The target is the ArnR1-like winged helix-turn-helix domain-containing protein: MEILIDILKAVAEGKEKPTHIMYRANLSWIRLKKQLNFLLNQELLLEISVDNGTIYKMTPKGKEVLEYFKRLEGELYNKKTKTLPTEVYAHYK

The starting antibody Fv, with heavy (HC) and light (LC) chains each numbered sequentially: VH: QVQLQESGAGLVKPSETLSLTCGVAGGSISSGDWSWIRQPPGKGLEWIGEIWNLRGTFYNPSLKSRVTISVDTSKSQFSLKLSSVTAADTAVYYCARADISRSDYQYFDYWGQGTLVTVSS VL: DIQMTQSPSILSASVGDRVTITCRASQSIGGGLAWYQQKPGKAPTLVIYDASKLQSGVPSRFSGTESGTEFTLTISSLQPDDFATYYCQQGDGFPFTFGQGTKLEIK

Computed backbone of the complex, before any changes:
């Protein structure tokens, strides 16, 4: 789940090339390929052929999913509670 | 059992395009990761690029402007085009399958027999 | 690019010997190392994947180990069929890269 959202965030920031997404999301090549396959199958991303390979862009569905996750993060990080599982989750590799 | 076989012209003139085809038997081409790898005579191996999940193409940056890899699912084939060749592109060219189902790392478990392509005037 | 450095370049040994070939990665690749065997005029064949796992059909005399960025292929009792060139390959980073090769020759 966290890895998928990191990829969507990278693409939303304008990282379209798979190597740029890999670096921005801090993923190995194989992990990126597996996660891209899932995102493409769920129609959250589109792949587009260009001269030197493939790039990836957000679909409208992908944008909506990312917005839902951002809203959820906001609720988890409300100022009343700062010891939520997200901190523990973020320290795992 | 997956079987791979390269085919194409063995002699290419400088500045022209090297073109090879790999036939895939005994497995589904539509769900695999398919690579081209080359080996200059007496030297080591160089990964050229791959076609992943039919349409995702990824190329070695050292060759990226000259490489095109494509797939024809109806013929169970994938192809390599390498443009603007020089003598440095003389090598044995292999097609290979990457198996990523058993690992978080990429390895080539099936290889074609290889085909020598010579770039000569 | 992740550079893969093999040593030695040439290894001379006799049938029955225990031989060891080393491959070092220029940065961490986790356990993402494969070993290939290549005989003259033939395609490489996968021997070891995930640093230490035997590919199906490979004799148990082949083994692999890792320590940090250093990886080792060991043949516990060399057989005539094992004379070949061996390549390591990292499958973690982009682009995938191979070592320069180790030629294993009969003494």

All structures and binding outcomes here come from computation rather than measurement.

## Mutant 1: HC Y105M and Q106K

We first look at HC Y105M with Q106K. The prediction: reduced binding. In the template, initially the starting design, HC Tyr105 grazes target Ile30, while HC Gln106 rests on Ile30 and hydrogen-bonds to target Lys33. The mutant has no reliable pose, but a lysine beside Lys33 would plausibly repel it.

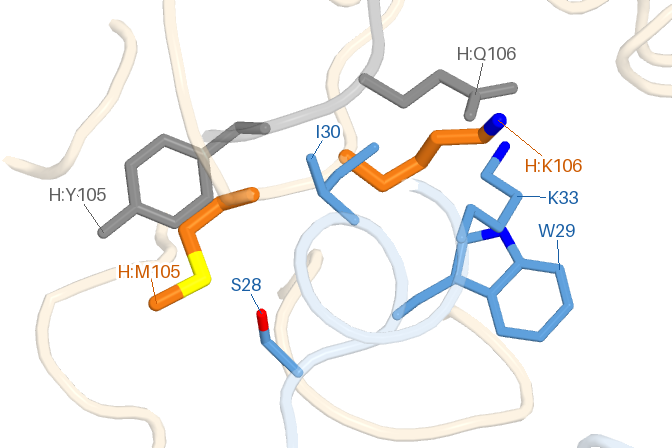
HC Y105M and Q106K near target Ser28, Trp29, Ile30 and Lys33, with old side chains gray, new ones orange and target residues blue. Each close-up shows one of several predicted models, with close polar atoms joined by dashes; a bond that most other predictions lack is treated as absent in the text.

## Mutant 2: HC Y59N and D104I

The affinity of HC Y59N with D104I is estimated to be below the template's. HC Tyr59 lies against target loop residues Asn52 and Gly53, and HC Asp104 brushes target Ser28 and Ile30. The new contacts are uncertain, though asparagine may cover that loop less well than a ring.

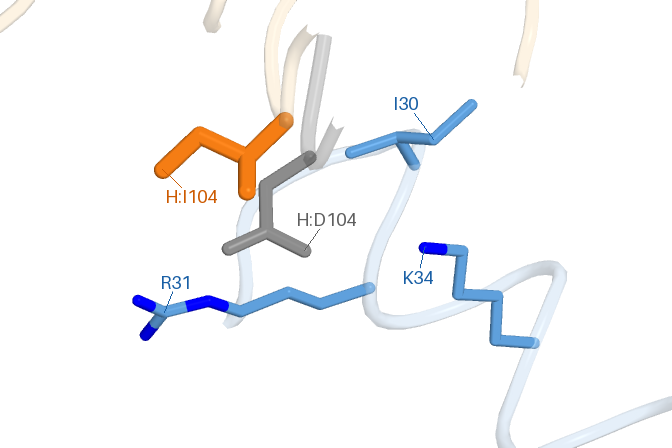
HC D104I beside target Ile30, Arg31 and Lys34.

## Mutant 3: HC G56N and F58Y

The binder bearing HC G56N and F58Y is predicted to perform like the template. HC Asn56, like the glycine, only skims the target. HC Tyr58 keeps phenylalanine's packing against target Pro18, Trp29 and Lys33 and adds a hydrogen bond to target Tyr56. With no evident net gain, the template stays.

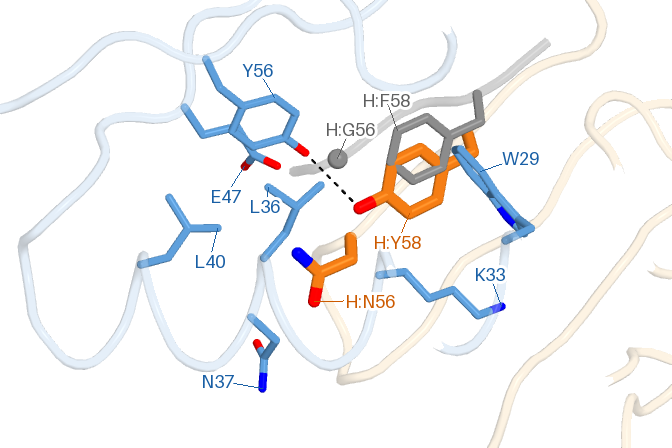
HC G56N and F58Y among target Trp29, Lys33, Asn37, Glu47 and Tyr56.

## Mutant 4: HC W52R and T57V

Next come HC W52R and T57V, predicted to reduce binding. HC Trp52 lies across target helix residues Lys33, Leu36 and Asn37, and HC Thr57 has a backbone hydrogen bond with target Thr54. No dependable pose emerges; arginine may both spoil the packing and repel Lys33.

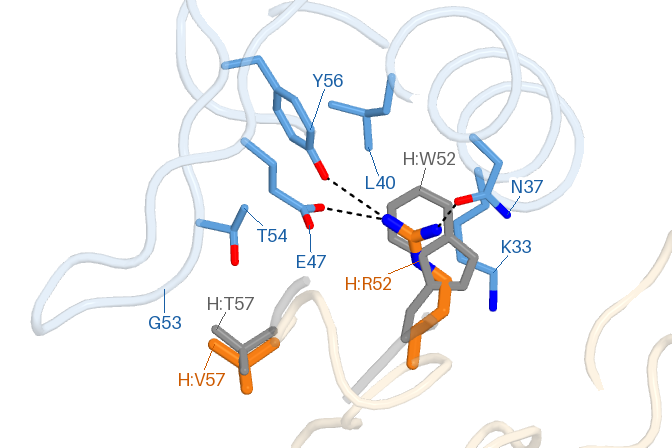
HC W52R and T57V near target Lys33, Asn37 and Thr54.

## Mutant 5: HC W52D and LC G91L

Estimated affinity with HC W52D and LC G91L is lower than the template's. The mutant cannot be placed reliably. Aspartate could complement target Lys33 but lacks tryptophan's broad face, while leucine might crowd a spot where LC Gly91 makes no steady target contact.

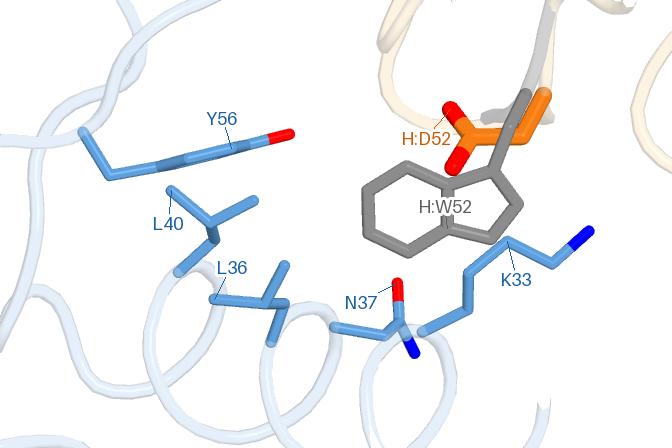
HC W52D, overlaid on the template's pose, near target Lys33, Leu36 and Asn37.

## Mutant 6: HC W52N and F58E

The binder with HC W52N and F58E is predicted to underperform the template. Two rings that press on target Lys33 disappear, and the pose is uncertain. All three replacements of HC Trp52 fit a need for aromatic packing, although none is tested alone.

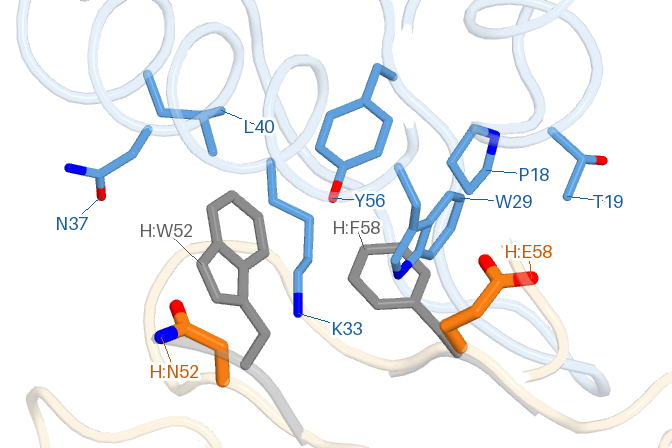
HC W52N and F58E, overlaid on the template's pose, near target Pro18, Trp29 and Lys33.

## Mutant 7: HC D104K and LC D92T

For HC D104K with LC D92T, the predicted call is reduced binding. HC Asp104 touches the target only lightly, and LC Asp92 bonds to target Trp29 backbone to backbone. Threonine could in principle keep that bond, so without a trustworthy pose the contacts leave this loss unexplained.

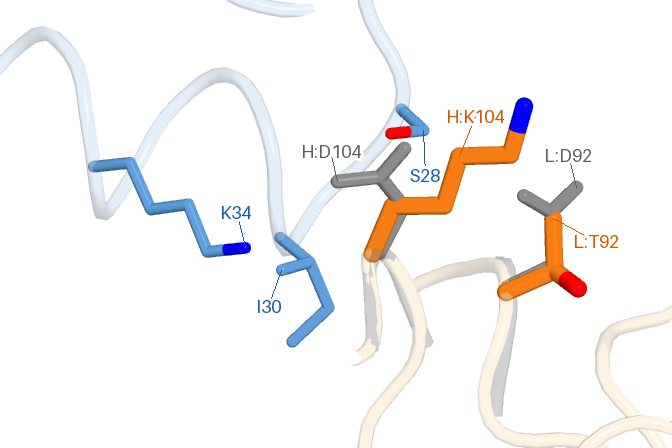
HC D104K and LC D92T, overlaid on the template's pose, with target Ser28, Ile30 and Lys34.

## Mutant 8: HC E50D and D104E

The HC E50D and D104E mutant's affinity is estimated to fall below the template's. HC Glu50 forms a salt bridge with target Lys33, whereas HC Asp104 is peripheral. Both changes preserve charge, so reach may matter: the new geometry is unresolved, but aspartate could stop short of the lysine.

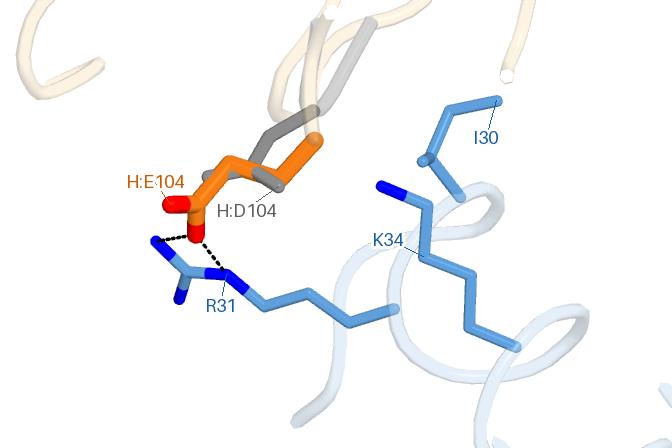
HC D104E beside target Ile30, Arg31 and Lys34.

## Mutant 9: HC I100W and D104I

Carrying HC I100W and D104I, the binder is expected to trail the template. HC Ile100 nestles against target Ile30 and has a backbone hydrogen bond with target Lys34. No clear pose results. Tryptophan may be too bulky here, though losing the nearby HC Asp104 could also contribute.

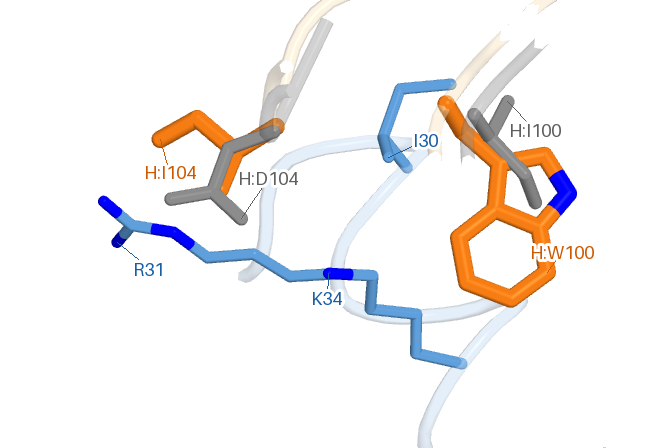
HC I100W and D104I near target Ile30, Arg31 and Lys34.

## Mutant 10: HC G56A and LC F94Y

We turn to HC G56A with LC F94Y. The prediction: weaker binding. HC Gly56 skims target Glu47, Thr54 and Tyr56, and LC Phe94 sits against target Thr19 and Trp29. An added methyl or hydroxyl might fit poorly, but the pose is too doubtful to tell.

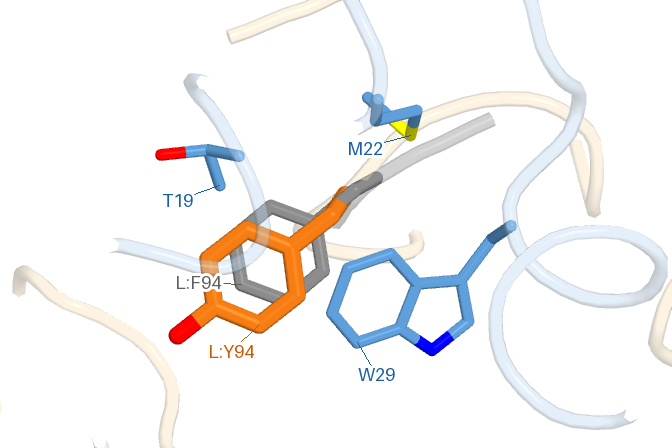
LC F94Y beside target Thr19, Met22 and Trp29.

## Mutant 11: HC D33K and R55K

With HC D33K and R55K, estimated affinity is below the template's. HC Asp33 is salt-bridged to target Lys33, while HC Arg55 scarcely reaches target Glu47. The mutant's contacts are unsettled, but the charge reversal seems the likelier cause, since it would turn attraction into repulsion.

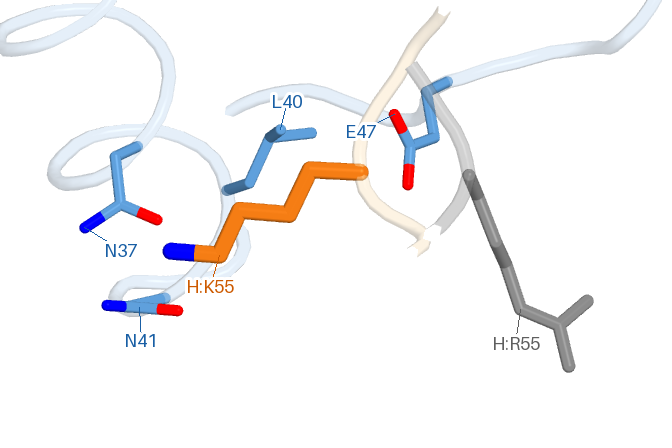
HC R55K, overlaid on the template's pose, near target Asn37, Leu40, Asn41 and Glu47.

## Mutant 12: HC T57R and LC F94R

The binder bearing HC T57R and LC F94R underperforms the template in prediction. The original residues provide a backbone hydrogen bond with target Thr54 and packing against target Thr19 and Trp29, respectively. No firm pose appears; a long, charged arginine probably replaces phenylalanine's nonpolar surface poorly.

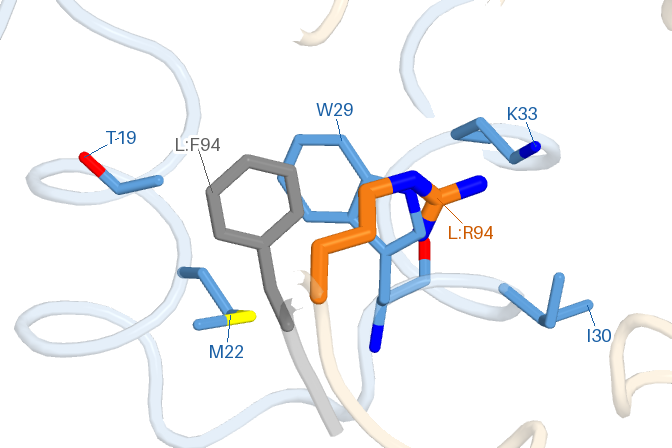
LC F94R, overlaid on the template's pose, near target Thr19, Met22 and Trp29.

## Mutant 13: HC G56S and F58Y

Now consider HC G56S with F58Y. The prediction: enhanced binding. Where glycine made only glancing contact, HC Ser56 hydrogen-bonds to target Glu47. HC Tyr58 retains the ring's packing and bonds to target Tyr56, and HC Glu50 gains a hydrogen bond to target Trp29.

Mutant 3 differs only in having asparagine at HC position 56, so serine makes the difference, at least alongside HC Tyr58. Its short hydroxyl side chain seems well placed for the glutamate. Both changes enter the template.

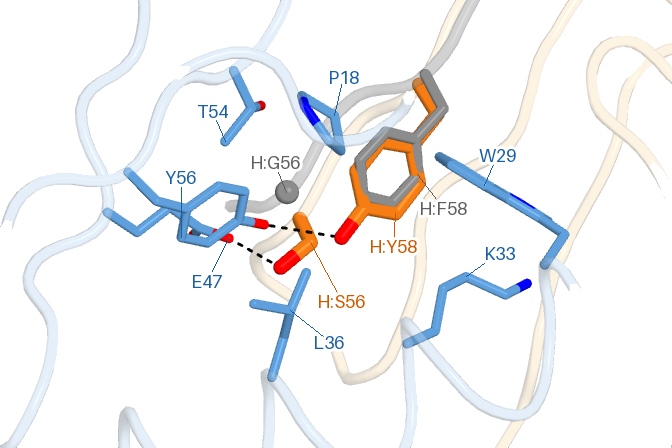
HC G56S and F58Y among target Pro18, Trp29, Lys33, Glu47 and Tyr56.

## Mutant 14: HC N53T and LC G93S

The affinity of HC N53T with LC G93S is estimated to be far below the new template's. HC Asn53 hydrogen-bonds to target Asn37, and LC Gly93 grazes target Trp29. Lacking a reliable pose, we can only suggest that threonine misses that bond or that the LC loop needs glycine's flexibility.

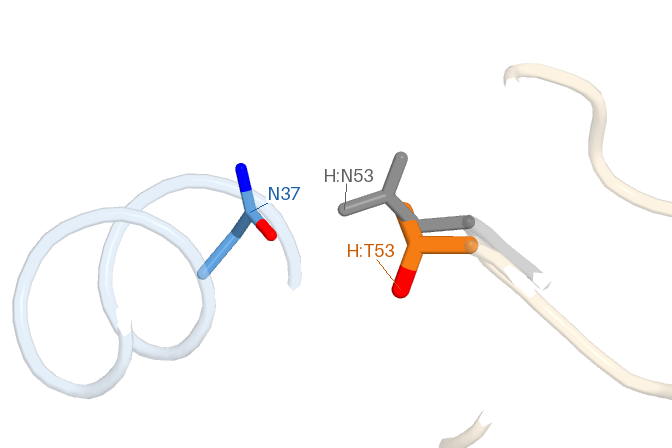
HC N53T beside target Asn37.

## Mutant 15: HC T57N and D104E

With HC T57N and D104E, the binder is predicted to underperform the template. HC Asn57 preserves the backbone hydrogen bond with target Thr54. In this template, however, HC Asp104 has a backbone hydrogen bond with target Ser28 and a salt bridge to target Arg31. Glutamate merely brushes both, suggesting that its extra length disturbs the fit.

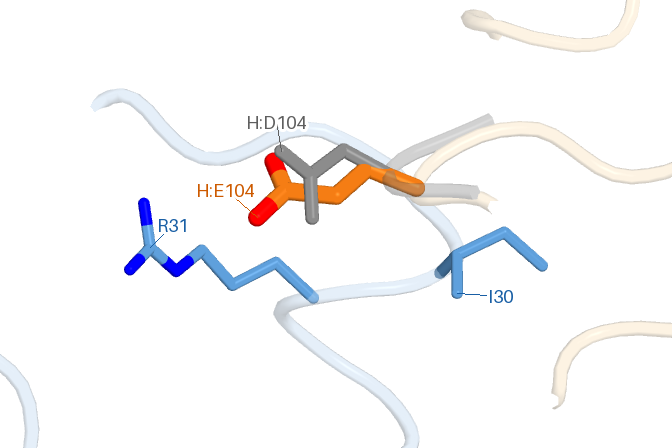
HC D104E beside target Ile30 and Arg31.

## Mutant 16: LC D92Y and F94P

For LC D92Y with F94P, the predicted call is greatly enhanced binding. LC Tyr92 keeps aspartate's backbone bond with target Trp29, and now spreads across target Met22, Tyr23, Leu27 and Ser28 and hydrogen-bonds to the Leu27 backbone. LC Pro94 maintains phenylalanine's contacts with target Thr19 and Trp29.

Elsewhere, HC Trp52 gains packing against target Trp29 and HC Thr57 bonds more extensively with target Thr54, while HC Tyr58 loses its packing against target Lys33 and its bond to target Tyr56. The new ring plausibly buries nonpolar surface, and proline may stiffen the loop, but their contributions cannot be separated. Both changes are kept.

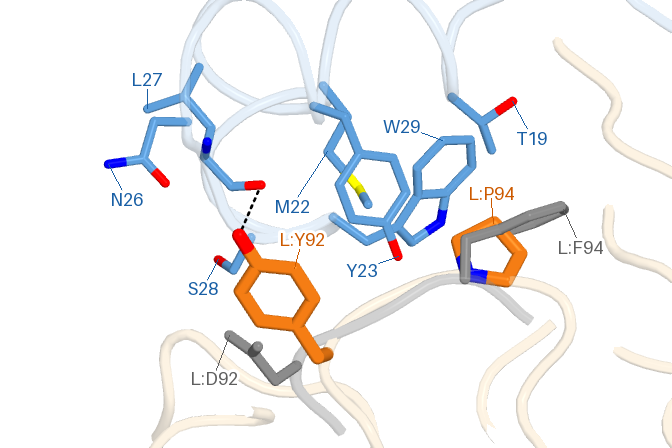
LC D92Y and F94P among target Thr19, Met22, Tyr23, Leu27, Ser28 and Trp29.

## What the predictions favor

The best design combines HC G56S and F58Y with LC D92Y and F94P, and is predicted to bind far better than the start: VH: QVQLQESGAGLVKPSETLSLTCGVAGGSISSGDWSWIRQPPGKGLEWIGEIWNLRSTYYNPSLKSRVTISVDTSKSQFSLKLSSVTAADTAVYYCARADISRSDYQYFDYWGQGTLVTVSS VL: DIQMTQSPSILSASVGDRVTITCRASQSIGGGLAWYQQKPGKAPTLVIYDASKLQSGVPSRFSGTESGTEFTLTISSLQPDDFATYYCQQGYGPPFTFGQGTKLEIK

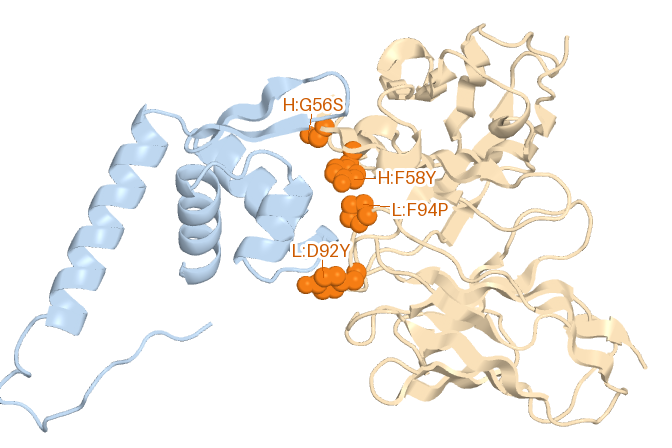
The final complex, with the target pale blue, the binder pale orange and the changed side chains as orange spheres.

Around target Lys33, the predictions favor acids at HC Asp33 and Glu50, a neutral hydrogen-bonding partner at HC Gln106 and a broad ring at HC Trp52. Around target Trp29, they favor aromatic or nonpolar packing from HC Tyr58 and LC Pro94 and Phe96, with LC Tyr92 covering the neighboring patch. Target Ile30 appears suited to the modest hydrophobic bulk of HC Ile100.

Short polar side chains complete the interface: HC Asn53, Ser56, Thr57 and Asp104 meet target Asn37, Glu47, Thr54 and Arg31, respectively, while the ring of HC Tyr59 covers target Asn52 and Gly53. Because changes come in pairs, individual cautions are inferences, but the predictions argue against positive charge near target Lys33, charged or small polar replacements for the packing rings, and altering the reach of hydrogen-bonding or salt-bridging side chains, even when charge is preserved.